# Editing a minibinder against an Acetobacteroides Xre family regulator

The target is a DNA-binding Xre family transcriptional regulator from Acetobacteroides.

Target sequence: MLKLNLHRILTLRGIENPYSHLRSKGYQRHKITNLMQGKNATVNLEELEYLCEAYGCTPNDLLEWTPSKKNENNESHPLQPLRRSKMPVSIYKIIETLPPDRLEELERYILEKDGK

Starting binder sequence: NNGEKPLTIEEKIKIRGYQELIDFSERQIRKLEAERDRLVASGADPARARELSMLIRLLQRLVRTMEMVIAHIRFN

Predicted complex (target, then binder):
Amino acid sequence: MLKLNLHRILTLRGIENPYSHLRSKGYQRHKITNLMQGKNATVNLEELEYLCEAYGCTPNDLLEWTPSKKNENNESHPLQPLRRSKMPVSIYKIIETLPPDRLEELERYILEKDGK
Amino acid sequence: NNGEKPLTIEEKIKIRGYQELIDFSERQIRKLEAERDRLVASGADPARARELSMLIRLLQRLVRTMEMVIAHIRFN
Repeated sequence: MLKLNLHRILTLRGIENPYSHLRSKGYQRHKITNLMQGKNATVNLEELEYLCEAYGCTPNDLLEWTPSKKNENNESHPLQPLRRSKMPVSIYKIIETLPPDRLEELERYILEKDGK
Repeated sequence: NNGEKPLTIEEKIKIRGYQELIDFSERQIRKLEAERDRLVASGADPARARELSMLIRLLQRLVRTMEMVIAHIRFN
């Protein structure tokens, strides 16, 4: 499923409380939910342009594709470039809260997983 | 780009994820550096300033590890 995921971009920009941030910008609660999670979201082109300017991104950065089961292994699917790494929220929390033993554990995990 | 291989979609996604974590970590480093610099200038809490210096070094090492992993994916 293709989704709008503003939450991801706000997280990457270091915005700790994305909901409160968007409320302070004048967004209504229902609109924030649609922008943050992409559940049947619609966004007009003017709004899309504003979001890209406000947060220094492109429309591709705001979109995320999660393939259905039948498409999980379809490497030729035209939406493949819109798949995002699903780094666990716990990794972002470790980096944000900075417990030293957990930072060292995270480094070992990354090396073991992808560093050989 | 000597020795760089064509990347699969899975490898591109993985590199993208690490680059996002690097960017997040570098913003955290800048926050910690600003806090440490304020504490050093005031002299108010030298133990906290030393703790922040240690945390900065750990995050910088984590960033270097992720950069090495990206390079490993691109060349192996």

All structures and binding effects described here are computed, not observed in experiments.

## Candidate 1: Q28K

Q28, in the binder's first helix, rests against the target's I95 and hydrogen-bonds to the backbone of E96. What does lysine do here?

Prediction: The candidate binds more tightly, and Q28K enters the working design. K28 keeps the backbone bond, lies against the target's E96 and L98, and adds a salt bridge to E96. That charge pairing may explain the gain.

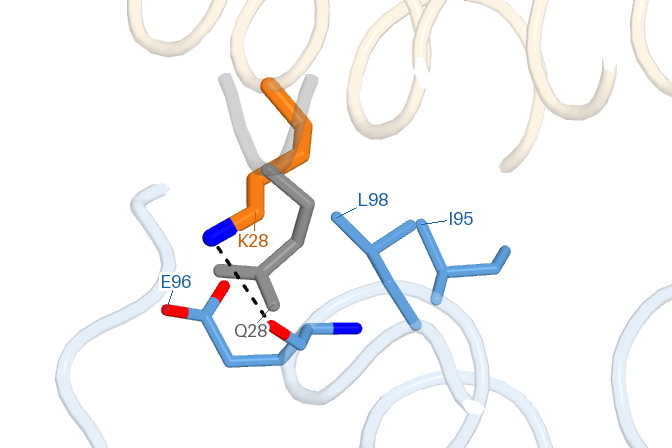
Q28K beside I95, E96 and L98, with the old side chain gray, the new one orange and target residues blue. In every panel, a dashed line is a polar contact in that particular model; the text goes by what most predictions agree on, which may be fewer bonds.

## Candidate 2: R16W/L21I/K31E

In the first helix, R16 bonds to the backbone of the target's Q80 and touches P81, L21 sits against its M87, I91 and Y92, and K31 grazes its R13. How do tryptophan, isoleucine and glutamate compare?

Prediction: A large loss. W16 touches the target's Q80, P81 and R83 without the hydrogen bond, I21 keeps the same neighbors, and E31 finds no lasting partner. The missing bond may contribute, but the three effects cannot be separated here.

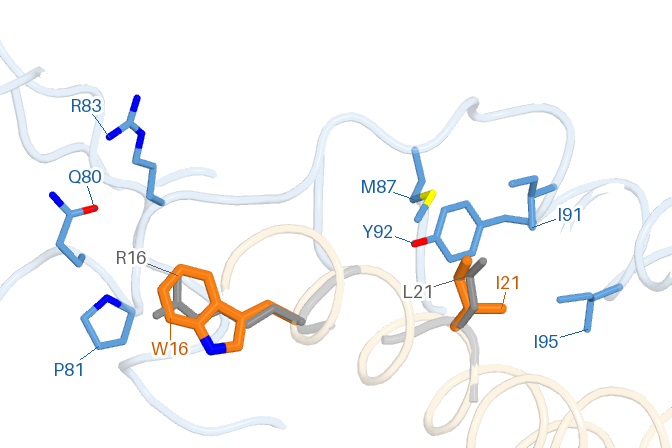
L21I and R16W near the target's Q80, P81, M87, I91 and Y92.

## Candidate 3: I9V/E20D/R27N

Along the first helix, I9 touches the target's N73 and E75, E20 pairs with its R8 and touches L12, and R27 lies against its positive R13. What follows from shortening all three?

Prediction: Binding is tighter, and all three edits join the working design. V9 touches the target's E75 and Q80, D20 keeps both partners, and N27 meets R13 without a like charge. The binder's K31 also gains a bond to the backbone of the target's G14. Relief of repulsion is a plausible reason, though no edit is isolated.

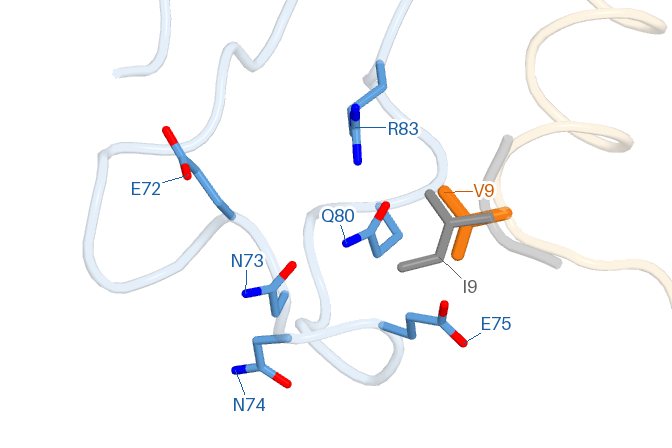
I9V near the target's N73, E75 and Q80.

## Candidate 4: I13L/L55D/R61Q

The binder's I13 touches the target's R83 and S85. In the second helix, L55 covers the target's L98 and P100, and R61 forms salt bridges with its E104 and E107. How does this trio of edits fare?

Prediction: The candidate binds more weakly. L13 shifts to the target's R83 and R84, D55 loses P100, and Q61 holds only E107, through a hydrogen bond. Placing aspartate against a hydrophobic patch is one likely cost.

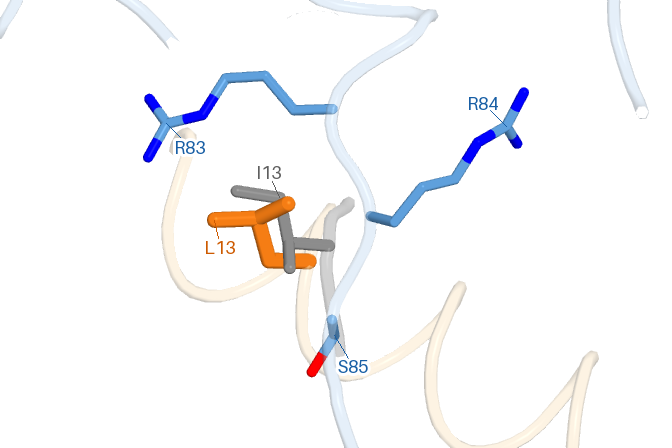
I13L beside the target's R83, R84 and S85.

## Candidate 5: V9A/N27D/K31L

The binder's V9 touches the target's E75 and Q80, N27 meets its R13, and K31 bonds to its G14 backbone. What happens with alanine, aspartate and leucine?

Prediction: By the model, binding is much less likely. D27 gains a salt bridge to the target's R13, but A9 loses Q80 and L31 has no stable contact. The new charge pair apparently cannot offset the other changes.

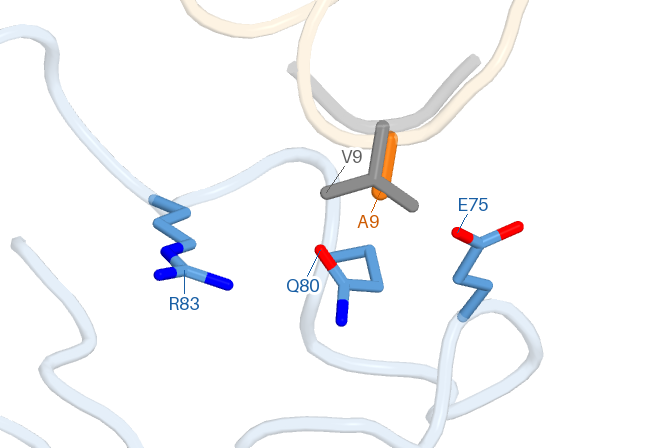
V9A near the target's E75, Q80 and R83.

## Candidate 6: V9A/K28I/L32F

Here V9, beside the target's E75 and Q80, shrinks again. K28 bonds to the target's E96 backbone, and both K28 and L32 touch its L98. How does a more hydrophobic pair perform there?

Prediction: The loss is large. I28 touches the target's I95 and E96 without a hydrogen bond, F32 stays on L98, and A9 again loses Q80. Either lost interaction could matter, as could the bulk of F32.

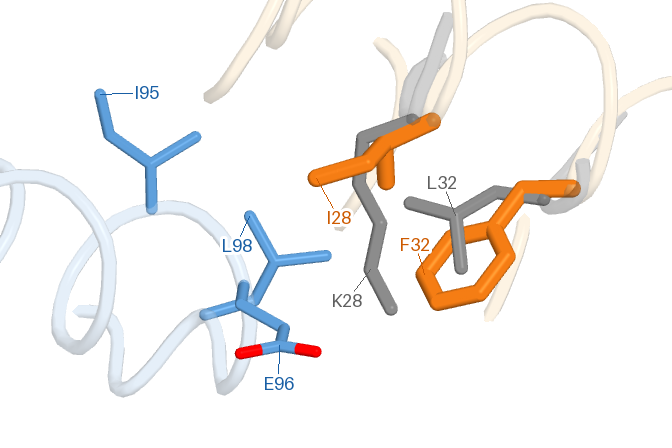
K28I and L32F beside the target's I95, E96 and L98.

## Candidate 7: L21M/K31G/L62Y

The binder's L21 meets the target's M87, I91 and Y92, K31 bonds to its G14, and L62, in the second helix, nestles against its I95, L106 and E107. What do methionine, glycine and tyrosine change?

Prediction: Far weaker binding, with no reliable pose from which to read contacts. Tyrosine might crowd the hydrophobic center and glycine might loosen the helix, but both ideas are conjecture.

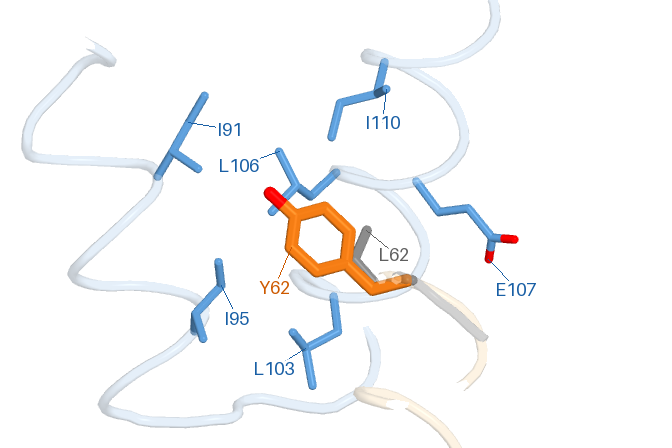
L62Y laid onto the earlier design's pose, near the target's I95, L106 and E107.

## Candidate 8: E51Y

E51, in the binder's second helix, has no lasting contact with the target. What does an aromatic ring do in its place?

Prediction: The candidate is much less likely to bind. Y51 bonds to the backbone of the target's E96 and L98 and touches L98, P100 and L103. However, the pose shifts: the binder's K14 loses its salt bridge to the target's D114, and Y18 leaves the target's M87. The new contacts seem to come at the expense of a better overall fit.

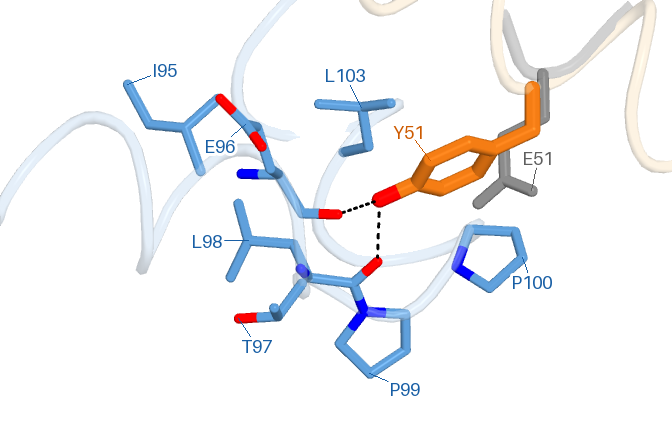
E51Y near the target's E96, L98, P100 and L103, with the old binder laid onto the new pose.

## Candidate 9: R50A

R50, also in the second helix, has no steady target partner. Does trimming it to alanine matter?

Prediction: Essentially no change, so the working design keeps R50. A50 makes no stable contact either, which probably explains the tolerance.

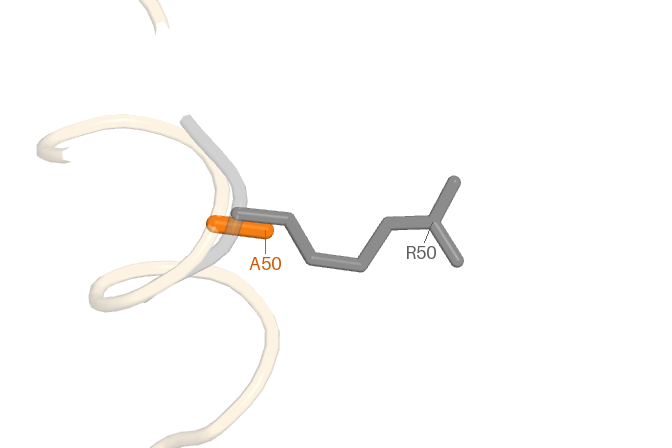
R50A, with no target residue close enough to draw.

## Candidate 10: Y18F/K31N/L59Q

The binder's Y18 lies against the target's M87, I110 and D114 and hydrogen-bonds to D114. K31 bonds to the target's G14, and L59 touches its L98. What comes of these three edits?

Prediction: The candidate binds far more weakly, in a shifted pose. F18 moves to the target's P88 and I91, N31 has no steady partner, and Q59 only brushes Y92. The binder's K14 also loses the target's D114. The tyrosine hydroxyl may help fix the pose, though the other edits could be responsible.

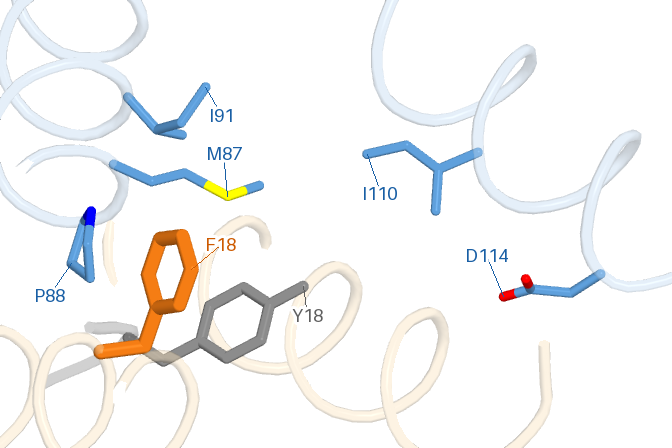
Y18F among the target's M87, P88, I91, I110 and D114.

## Candidate 11: E4Q

E4 lies in the binder's opening loop, without a regular target contact. What does removing its charge do?

Prediction: Binding stays about level, and the edit is not kept. Q4 is likewise unengaged, so this charge seems to matter little.

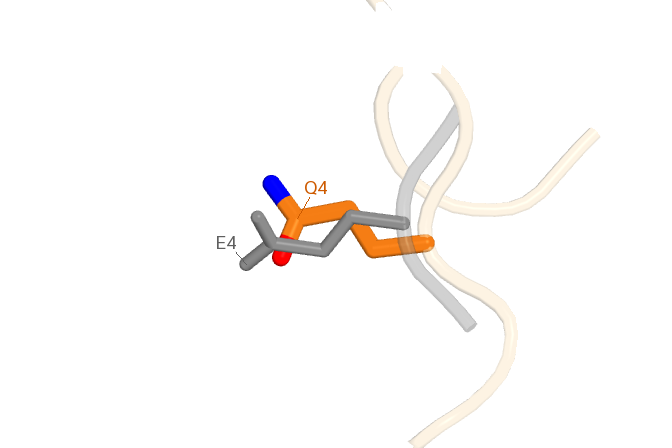
E4Q, with no target residue within drawing range.

## Candidate 12: M54W

M54, in the second helix, rests on the target's P100. How does the larger tryptophan compare?

Prediction: The two are about equal, and M54 stays. W54 also touches only P100, suggesting room for bulk but little to gain from it.

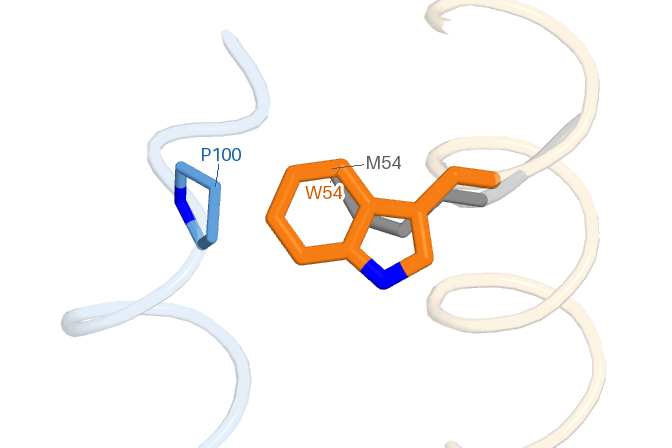
M54W beside the target's P100.

## Candidate 13: D20A

The binder's D20 forms a salt bridge with the target's R8 and touches its L12. What happens with alanine?

Prediction: This single edit brings a large loss. A20 only skims the target's L12 and Y92 and cannot pair with R8, so the salt bridge is probably a key anchor.

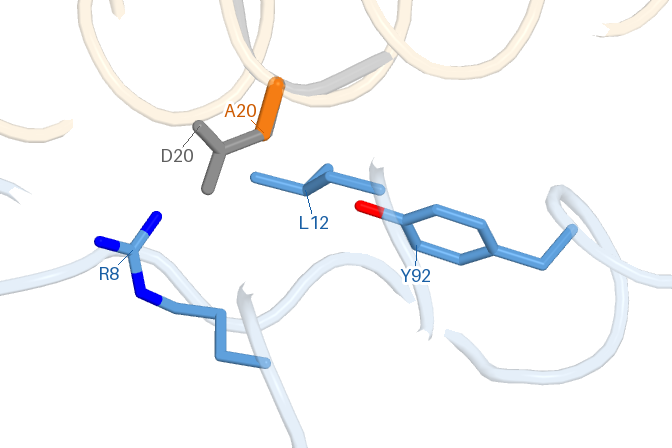
D20A near the target's R8, L12 and Y92.

## Candidate 14: R61H

The binder's R61 forms salt bridges with the target's E104 and E107. What is the effect of histidine?

Prediction: Binding is roughly unchanged, and the working design retains R61. H61 makes just a hydrogen bond to the target's E107. Unlike the pairing at position 20, these salt bridges appear replaceable.

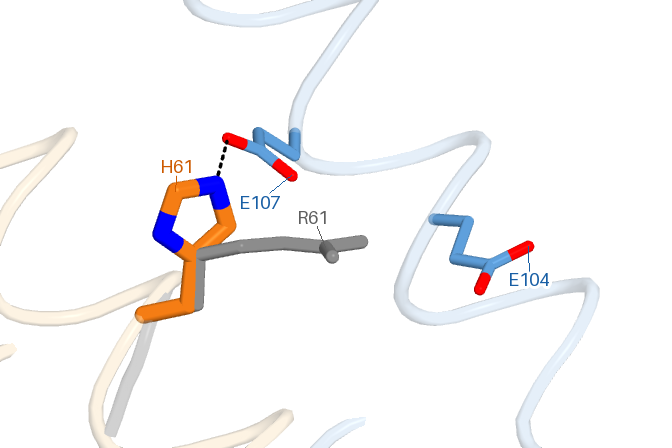
R61H beside the target's E104 and E107.

## Candidate 15: D20E/N27R/H72F

The binder's D20 pairs with the target's R8, and N27 touches its R13. H72, late in the second helix, meets the target's G115 and K116 and bonds to the K116 backbone. How do two reversions and a phenylalanine fare?

Prediction: Weaker binding. E20 keeps the salt bridge, but R27 again puts a positive charge beside the target's R13. F72 loses its backbone bond, as does the binder's K31. Renewed repulsion would fit Candidate 3, though it is not isolated.

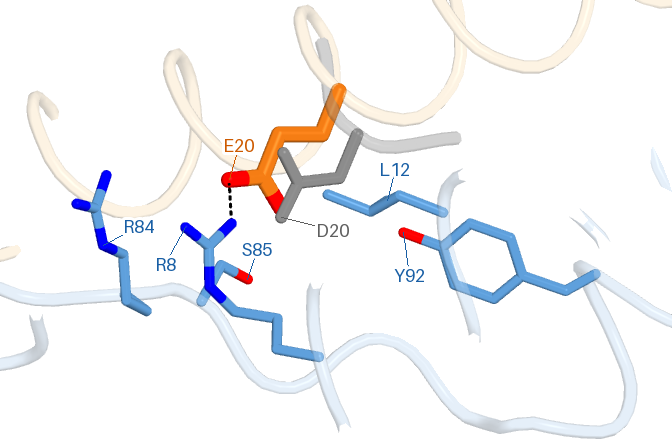
D20E near the target's R8 and L12.

## Candidate 16: L58I/L59R/R61M

In the second helix, L58 touches the target's P100 and E104, L59 touches its L98, and R61 pairs with its E104 and E107. What follows from changing all three?

Prediction: Binding becomes much less likely, and no dependable pose emerges. Arginine may suit the target's hydrophobic L98 poorly, but there are no contacts to confirm this.

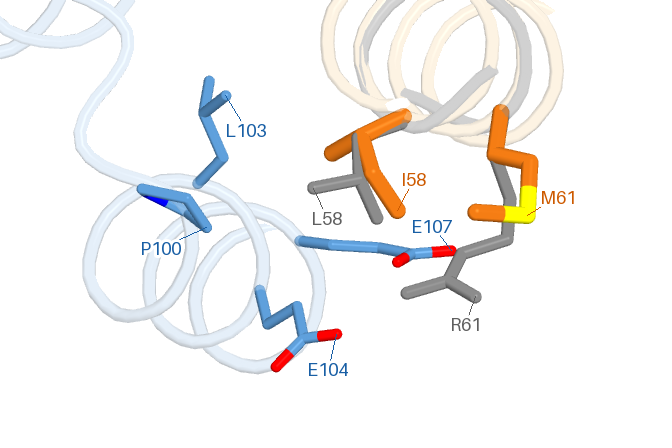
L58I and R61M laid onto the earlier design's pose, near the target's P100, E104 and E107.

## Candidate 17: L21Y/R61M/M68F

The binder's L21 sits against the target's M87, I91 and Y92, R61 pairs with its E104 and E107, and M68 has no steady partner. How do tyrosine, methionine and phenylalanine perform?

Prediction: A large loss, with the binder's placement uncertain. Tyrosine may be too big for position 21, although R61M, shared with the previous candidate, could also contribute.

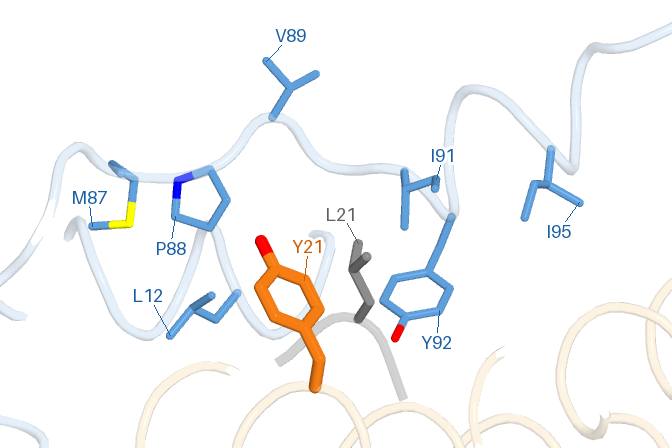
L21Y near the target's M87, I91 and Y92.

## Candidate 18: L21I

The binder's L21, against the target's M87, I91 and Y92, now changes alone. What does its isomer do?

Prediction: The candidate binds more weakly. I21 touches the same three residues, so contacts do not explain the result; branching nearer the backbone may fit less well. Candidate 2 loses more, which suggests an added cost there from R16W, K31E or both.

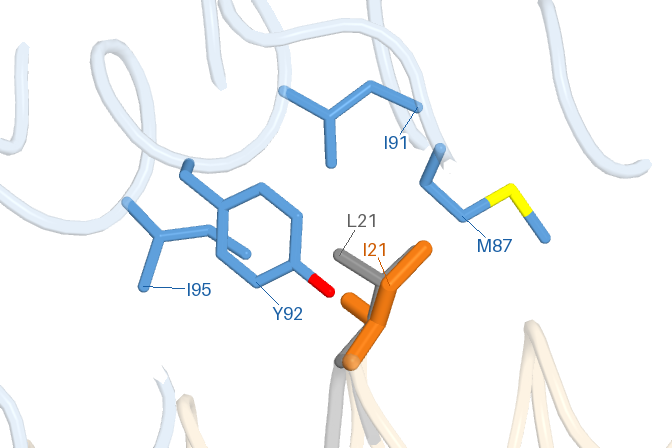
L21I beside the target's M87, I91, Y92 and I95.

## The final design

The best design is Candidate 3, carrying I9V/E20D/R27N/Q28K. It is predicted to bind far more tightly than the starting binder, with a confidently modelled interface.

Final sequence: NNGEKPLTVEEKIKIRGYQDLIDFSENKIRKLEAERDRLVASGADPARARELSMLIRLLQRLVRTMEMVIAHIRFN

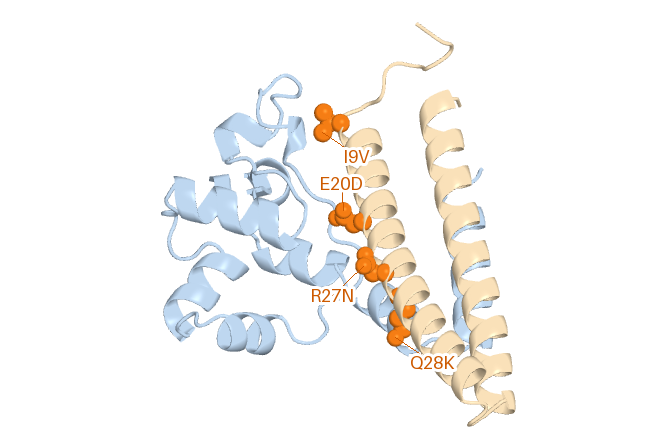
The final complex, with the target pale blue, the binder pale orange and the changed side chains as orange spheres.

## What the predictions favor

The predictions favor a hydrophobic face spanning both binder helices. L21, F24, L62 and M66 cover the target's surface around M87, I91, Y92, I95, L106 and I110, while L32, L55, L58 and L59 cover L98 and P100. Leucine is preferred over isoleucine at position 21. Evidence for the others comes only from modelled contacts or combined edits.

Around this face, single edits support an acidic residue at binder position 20, facing the target's R8, and lysine at 28, beside its E96. Less directly, the results favor neutral asparagine at 27 near the target's R13, K14 and Y18 holding its D114, and R16, K31 and H72 bonding to its backbone. Binder positions 4, 50, 54 and 61 each tolerate a substitution without a predicted gain.

The clearest things to avoid are removing the acid at 20 and placing tyrosine at 51, where extra contacts come with a shifted pose and a predicted loss. Charged or polar residues at 55 and 59, and tyrosine at 21 or 62, also look unfavorable, though they appear only alongside other edits.